# Designing a Minibinder for a Hoeflea Regulator

A cysteine, the first of an adjacent pair, is the most distinctive residue of this site. It belongs to our target, a putative transcriptional regulator from an unclassified Hoeflea, and lies on a largely helical surface.

The target sequence, possibly one domain of the protein: MMKMNSAVKVFSVLAHEGRVQLLQTLVQAGDKGSSVSALADAIGQNLKTVSAQLLLMADAELVIARREGKQMIYCAQYETLGALFSFIMHDCCGGNEDLRRTVQRVCKC

The starting binder, a 79-residue miniprotein: GLFEAFEEVIELLEEVEEEAKKQKGEGEKLFSILSLFRNIFKMAKKRKYSKKRRKKYIKFLKAFKDFLKALKKFIKKQN

Backbone model:
């Protein structure tokens, strides 16, 4: 179960327009993910900036990296997004089952 | 206080929802998610919280508000 401190960390990391854009791009890439260079090209930012942002997002468990040949591939971590929704539901609404099912359909959890 | 923090987040959610509504296709999914969050926070605003929990929720809502500001900027650039 996600803790309050972890939820604060995730939203603090996402309190940046560029990182929101990176997350959306990785969600669209699906299970294949994307390389740092492809992400930099897609959002129009330099490699150093994108790499630093991805590391910050990985520290918050929003993305994960895997090695494919000589490249690092990043993917969105949907479990973290699902955990955020469950955290909000658990602390705010007392685990309302109908509301939780609606959230799961919308967020692809 | 906590009540005011919830109100600020709810108002900002409404603003971001309006921006998302202007987008085609994928904006509908985003609008639906934001609307769900708005309803959740409206319900949460009505609950009573211990002093310790109030402090934690204020911190969370500030982080969430900062996220919504960033999201709004992102959406505006897409429109």
């Amino acid at each position: 179960m996600m803790k309050m401190n972890s939820a604060v960390k995730v939203f603090s990391v996402l309190a940046h327009e560029g990182r929101v854009q990176l997350l959306q791009t990785l969600v669209q890439a699906g299970d294949k993910g994307s390389s740092v260079s492809a992400l930099a090209d897609a959002i129009g930012q330099n490699l150093k900036t994108v790499s630093a942002q991805l590391l910050l997002m990985a520290d918050a468990e929003l993305v994960i990296a895997r090695r494919e040949g000589k490249q690092m591939i990043y993917c969105a971590q949907y479990e973290t997004l699902g955990a955020l929704f469950s955290f909000i539901m658990h602390d705010c609404c007392g685990g309302n089952e109908d509301l939780r099912r609606t959230v799961q359909r919308v967020c692809k959890c | 206080g906590l009540f005011e923090a919830f109100e600020e987040v709810i108002e900002l959610l409404e603003e971001v929802e309006e921006e998302a509504k202007k987008q085609k296709g994928e904006g509908e999914k985003l609008f639906s998610i934001l609307s769900l969050f708005r309803n959740i926070f409206k319900m949460a605003k009505k609950r009573k919280y211990s002093k310790k929990r109030r402090k934690k929720y204020i911190k969370f809502l500030k982080a969430f508000k900062d996220f919504l500001k960033a999201l709004k900027k992102f959406i505006k650039k897409q429109n």

Binder helix 2 faces the region around target Phe85, Ile88 and Cys92, while helix 3 runs along the stretch from target Met4 to Gln24. All structures and outcomes here are computed by a predictive model, and none is measured in an assay. Each design makes one substitution in the binder and is compared with the baseline, the best design so far.

## 1. Phe60Val

Our model estimates that Phe60Val diminishes binding. In helix 3, Phe60 lies against target Met4, Ala7, Val8, Phe11, Phe87 and Ile88, bridging two segments of the target chain. With valine, the binder cannot be placed reliably. Valine is also hydrophobic, but is probably too short to span this surface. The starting design remains the baseline.

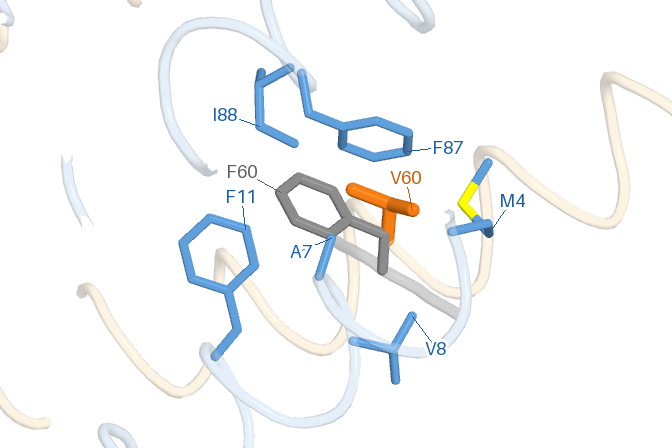
Phe60Val near target Met4, Val8, Phe11 and Phe87, with the old side chain gray, the new one orange and target residues blue. In every panel, a dashed line is a polar contact in that particular model; the description keeps to bonds found in a majority of the models.

## 2. Phe74Arg

With Phe74Arg, predicted affinity for the target falls. Phe74, late in helix 3, rests on target Val20, Gln21 and Gln24, and the arginine variant yields no trustworthy arrangement of the complex. A flexible, charged side chain may be a poor replacement for a flat, nonpolar ring. Phenylalanine stays.

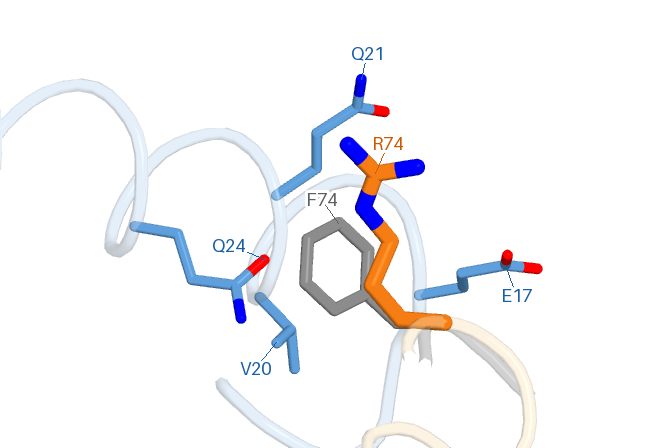
Phe74Arg beside target Glu17, Val20, Gln21 and Gln24.

## 3. Lys56Glu

For Lys56Glu, the predicted direction of binding is sharply upward. This helix 3 position touches target Met4 both before and after. Elsewhere, binder Leu36 gains target Phe85 and loses Leu99, while binder Ile33 leaves Phe85 and Val106.

These shifts do not explain so large a gain. One possibility is that glutamate eases repulsion within a stretch of the binder crowded with lysine and arginine. Glu56 enters the baseline.

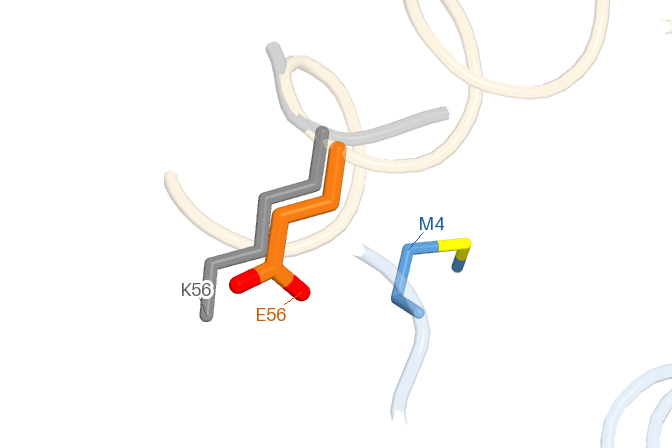
Lys56Glu beside target Met4.

## 4. Ala70Thr

Against the target, Ala70Thr makes for a worse binder in the prediction. Ala70 in helix 3 sits against the target loop residues Ala15 and His16. Threonine keeps both and reaches Glu17, but binder Lys77 no longer packs against that glutamate. The branched side chain may crowd a close approach between helix and loop. We keep alanine.

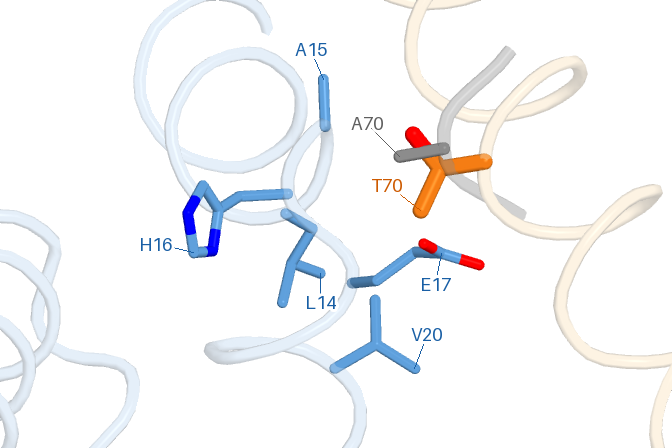
Ala70Thr beside target Ala15, His16 and Glu17.

## 5. Phe37Ala

The Phe37Ala mutant is expected to bind far less avidly than the baseline. From helix 2, Phe37 covers target Phe85 and Ile88, whereas alanine holds no lasting contact. Binder Leu36 also loses Phe85, although binder Phe67 picks up Val20. Removing the ring probably leaves a hydrophobic patch poorly covered, and Phe37 is retained.

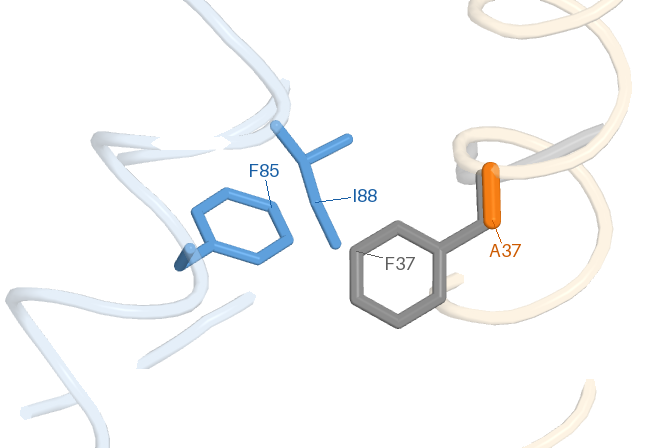
Phe37Ala beside target Phe85 and Ile88.

## 6. Ala70Tyr

What Ala70Tyr does to predicted binding is weaken it greatly. Where alanine fits against target Ala15 and His16, tyrosine leaves the model unsure how the proteins meet. Together with the threonine result, this suggests that the loop allows little room for a larger side chain. The baseline stands.

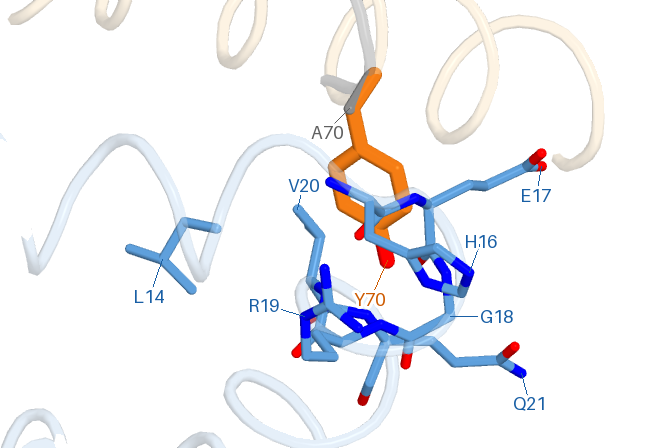
Ala70Tyr laid onto the earlier design's pose, near target Leu14, His16, Glu17 and Val20.

## 7. Phe74His

The model estimates that Phe74His reduces binding severely. Histidine preserves the contacts with target Val20, Gln21 and Gln24 and adds a hydrogen bond to Gln24. Binder Gln78 also bonds to Gln24, and binder Phe67 gains Val20.

The contacts alone therefore do not explain the loss. Since histidine and arginine are both more polar than phenylalanine, we may infer a preference for a nonpolar surface here. Phe74 stays.

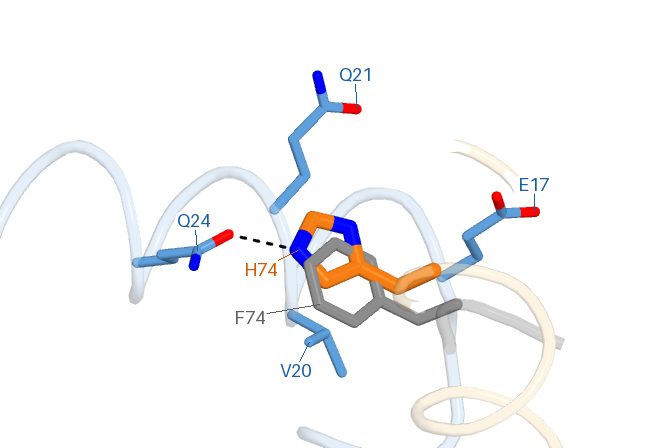
Phe74His beside target Val20, Gln21 and Gln24.

## 8. Leu36Met

When the binder is modified through Leu36Met, its computed affinity rises steeply. Leu36 in helix 2 contacts target Phe85 and Val103, and methionine keeps only Phe85. An unbranched, flexible side chain may settle more comfortably against the aromatic ring, though the contacts offer no clear reason for the gain. Met36 joins Glu56 in the baseline.

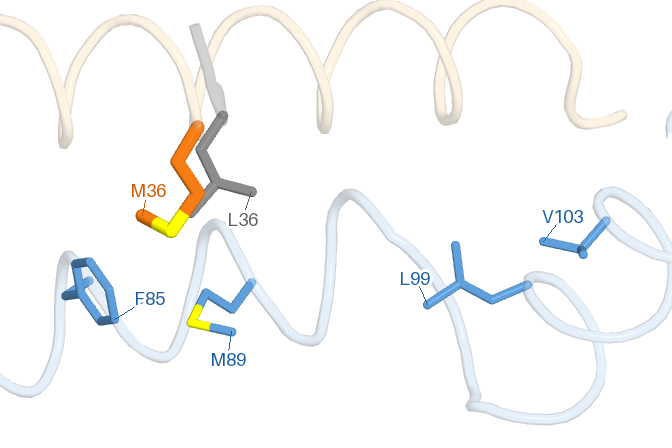
Leu36Met near target Phe85, Met89, Leu99 and Val103.

## 9. Phe60Arg

Phe60Arg sends predicted binding sharply downward. In this baseline, Phe60 nestles among target Met4, Ala7, Val8, Phe11 and Phe87, and with arginine no dependable complex emerges. Arginine has the length that valine lacks, but brings a charge into nonpolar surroundings. The position seems to need both bulk and hydrophobicity, and it keeps its phenylalanine.

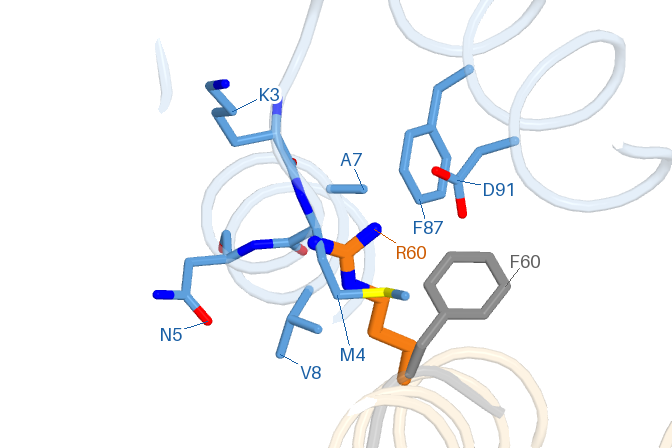
Arginine from Phe60Arg laid onto the earlier design's pose, near target Met4, Ala7, Val8 and Phe87.

## 10. Lys77Phe

Lys77Phe makes for a poorer binder, according to the model. Near the end of helix 3, Lys77 lies against target Glu17 and forms a salt bridge with it. Phenylalanine only grazes the glutamate and has no charge to pair with it, which likely accounts for the decline. Lysine is retained.

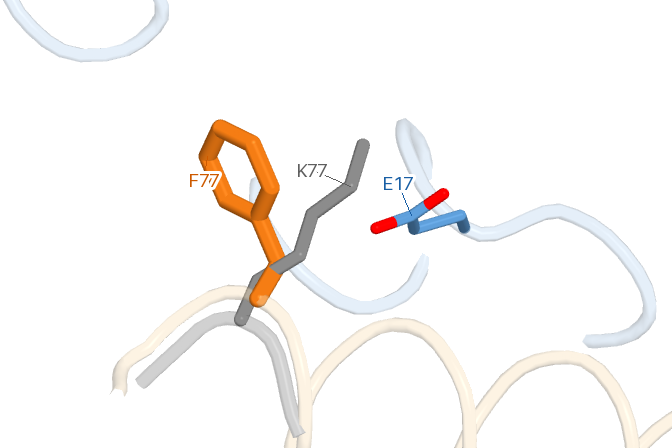
Lys77Phe beside target Glu17.

## 11. Asp66Thr

The Asp66Thr mutant should, by prediction, bind much less avidly than the baseline. Asp66 in helix 3 only brushes target Ala15, yet the threonine variant has no well-defined placement on the target. So marginal a contact cannot explain the result. The aspartate may help balance the many lysines on its own helix, and it remains.

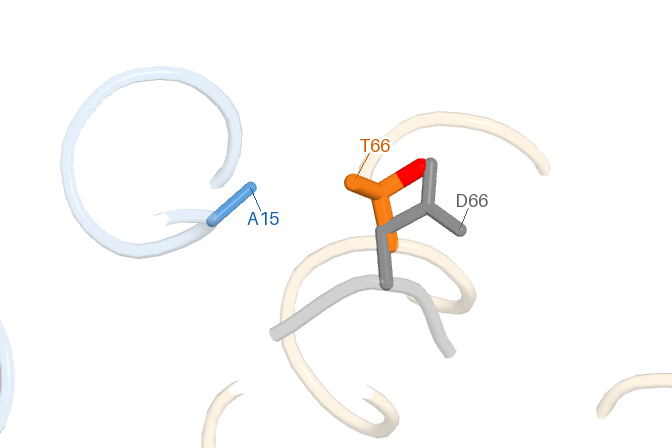
Asp66Thr beside target Ala15.

## 12. Ala70Tyr

Ala70Tyr, now made in the baseline carrying Met36, greatly weakens modelled binding. Alanine still meets target Ala15 and His16, and tyrosine again leaves the binder's position uncertain. The apparent shortage of space at this loop persists after the change in helix 2, so Ala70 stays.

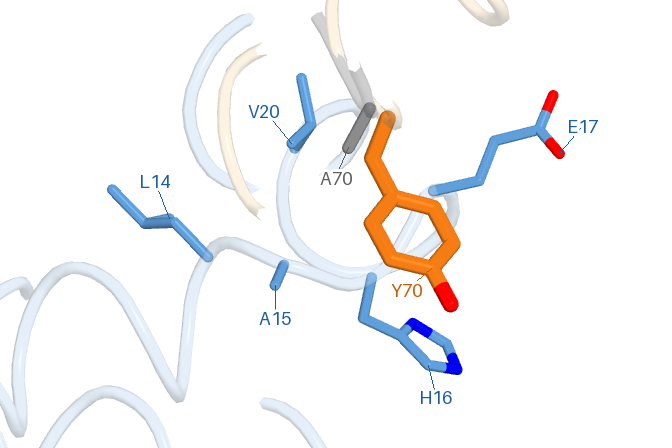
Ala70Tyr near target Leu14, Ala15, His16 and Glu17.

## 13. Arg53Asn

Our model estimates that Arg53Asn diminishes binding drastically. In the baseline, Arg53, early in helix 3, forms a salt bridge with target Asp91. Asparagine, shorter and neutral, makes no persistent contact with the target, and the lost charge pair is the likely cause. Compare design 3: two nearby positive residues can have very different value. We keep Arg53.

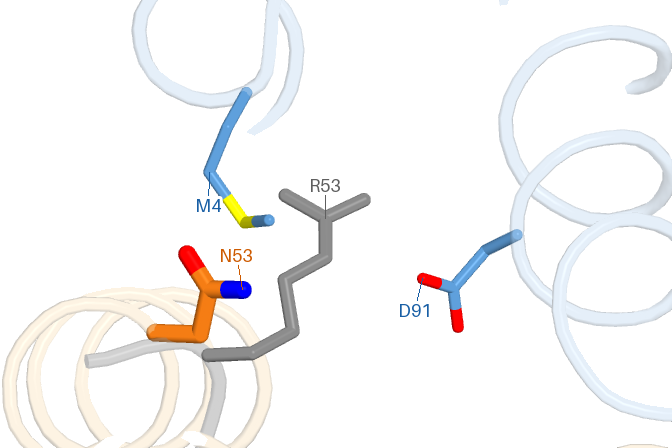
Arg53Asn near target Met4 and Asp91.

## 14. Leu71Ile

With Leu71Ile, predicted affinity falls a long way. Leu71 in helix 3 makes only glancing contact with target Val20, and isoleucine sits more fully against it, so the contacts do not account for the outcome. Isoleucine branches next to the backbone, which may disturb the helix or its fit within the binder. The baseline is unchanged.

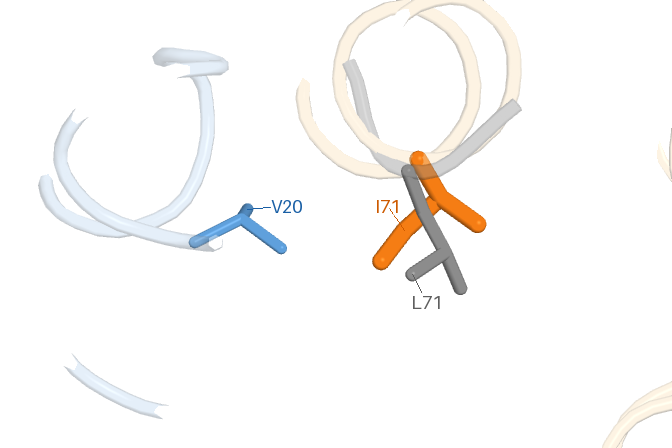
Leu71Ile beside target Val20.

## 15. Ile40Ala

For Ile40Ala, the computed direction of binding is upward. Ile40 in helix 2 contacts target Ile88, Met89 and Cys93, while alanine contacts Met89 and Cys92. Binder Phe37 gains Met89 and binder Phe64 gains Ile88. In exchange, binder Glu56 leaves Met4, and binder Tyr57 loses its hydrogen bond to Asp91 and its contact with Cys92.

The smaller side chain plausibly lets the neighbouring rings settle closer to the target. Ala40 is carried into the baseline.

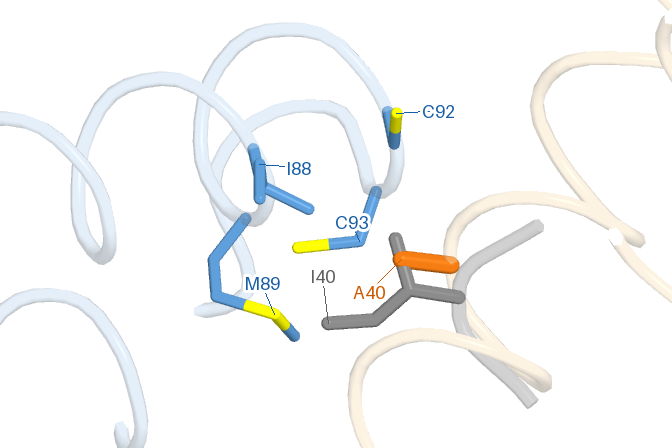
Ile40Ala near target Ile88, Met89, Cys92 and Cys93.

## 16. Phe41Gly

Phe41Gly makes for a far worse binder in the calculation. Phe41 in helix 2 lies on target Ile88 and Cys92, and glycine keeps neither. Although binder Glu56 regains Met4, binder Met36 loses Met89, binder Phe64 loses Ile88, and binder Arg47 loses its hydrogen bond to the Cys92 backbone. Glycine probably both leaves a cavity and loosens the helix. Phe41 stays.

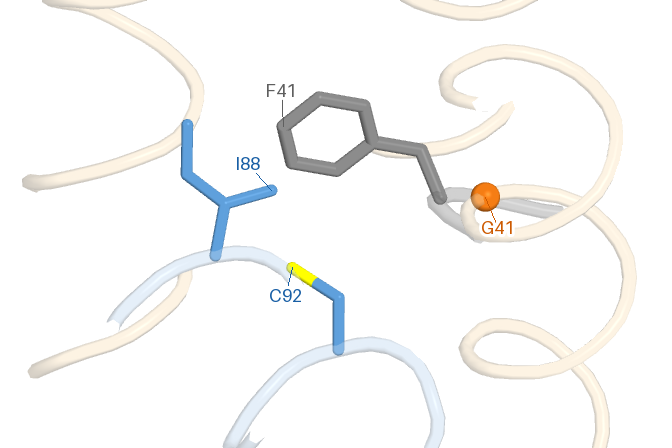
Phe41Gly beside target Ile88 and Cys92.

## 17. Lys73Glu

The Lys73Glu mutant is predicted to bind about as well as the baseline. Both side chains at this helix 3 position touch target Glu17. Unlike Lys77, Lys73 makes no salt bridge there, which may be why reversing its charge matters so little. The substitution is not adopted.

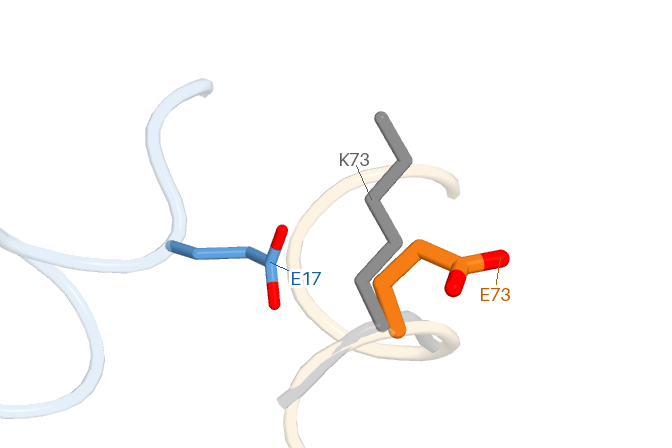
Lys73Glu beside target Glu17.

## The final design and what the target favors

The best design overall is design 15, which carries Leu36Met + Ile40Ala + Lys56Glu. It is predicted to bind far better than the starting design, with a confidently modelled interface.

Its sequence: GLFEAFEEVIELLEEVEEEAKKQKGEGEKLFSILSMFRNAFKMAKKRKYSKKRRKEYIKFLKAFKDFLKALKKFIKKQN

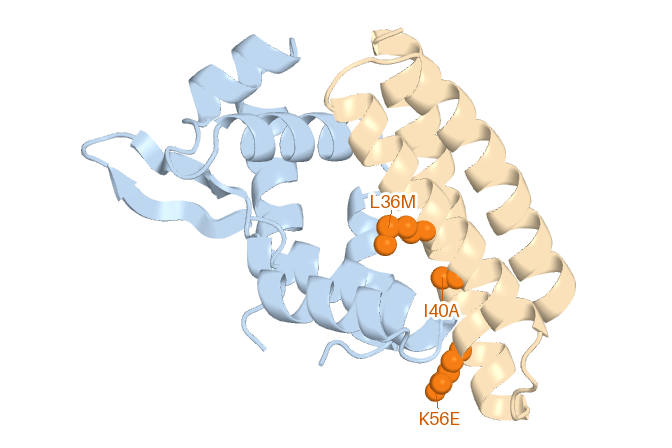
The whole final complex, with the target pale blue, the binder pale orange and the side chains that differ from the start as orange spheres.

The predictions favor an interface carried by large hydrophobic side chains. Binder Phe37 and Phe41 cover the target patch formed by Phe85, Ile88, Met89 and Cys92. Beside them, methionine is preferred to leucine at position 36, and alanine to isoleucine at 40. On helix 3, Phe60 fills the surface around target Val8, Phe11 and Phe87, and Phe74 covers Val20 and the adjoining glutamines. Binder Phe64 and Phe67 also meet target Phe11, though neither is varied here.

Charge is favored in particular places: Arg53 for target Asp91, Lys77 for target Glu17, and glutamate over lysine at binder position 56. Position 73 accepts either charge. Asp66 and Leu71 are worth keeping, for reasons their contacts do not reveal.

The predictions disfavor shrinking the phenylalanines at 37, 41 or 60, putting polar residues at 60 or 74, breaking either salt bridge, and enlarging Ala70 against the target's Ala15–His16 loop. Extra contacts alone are no assurance of better predicted binding.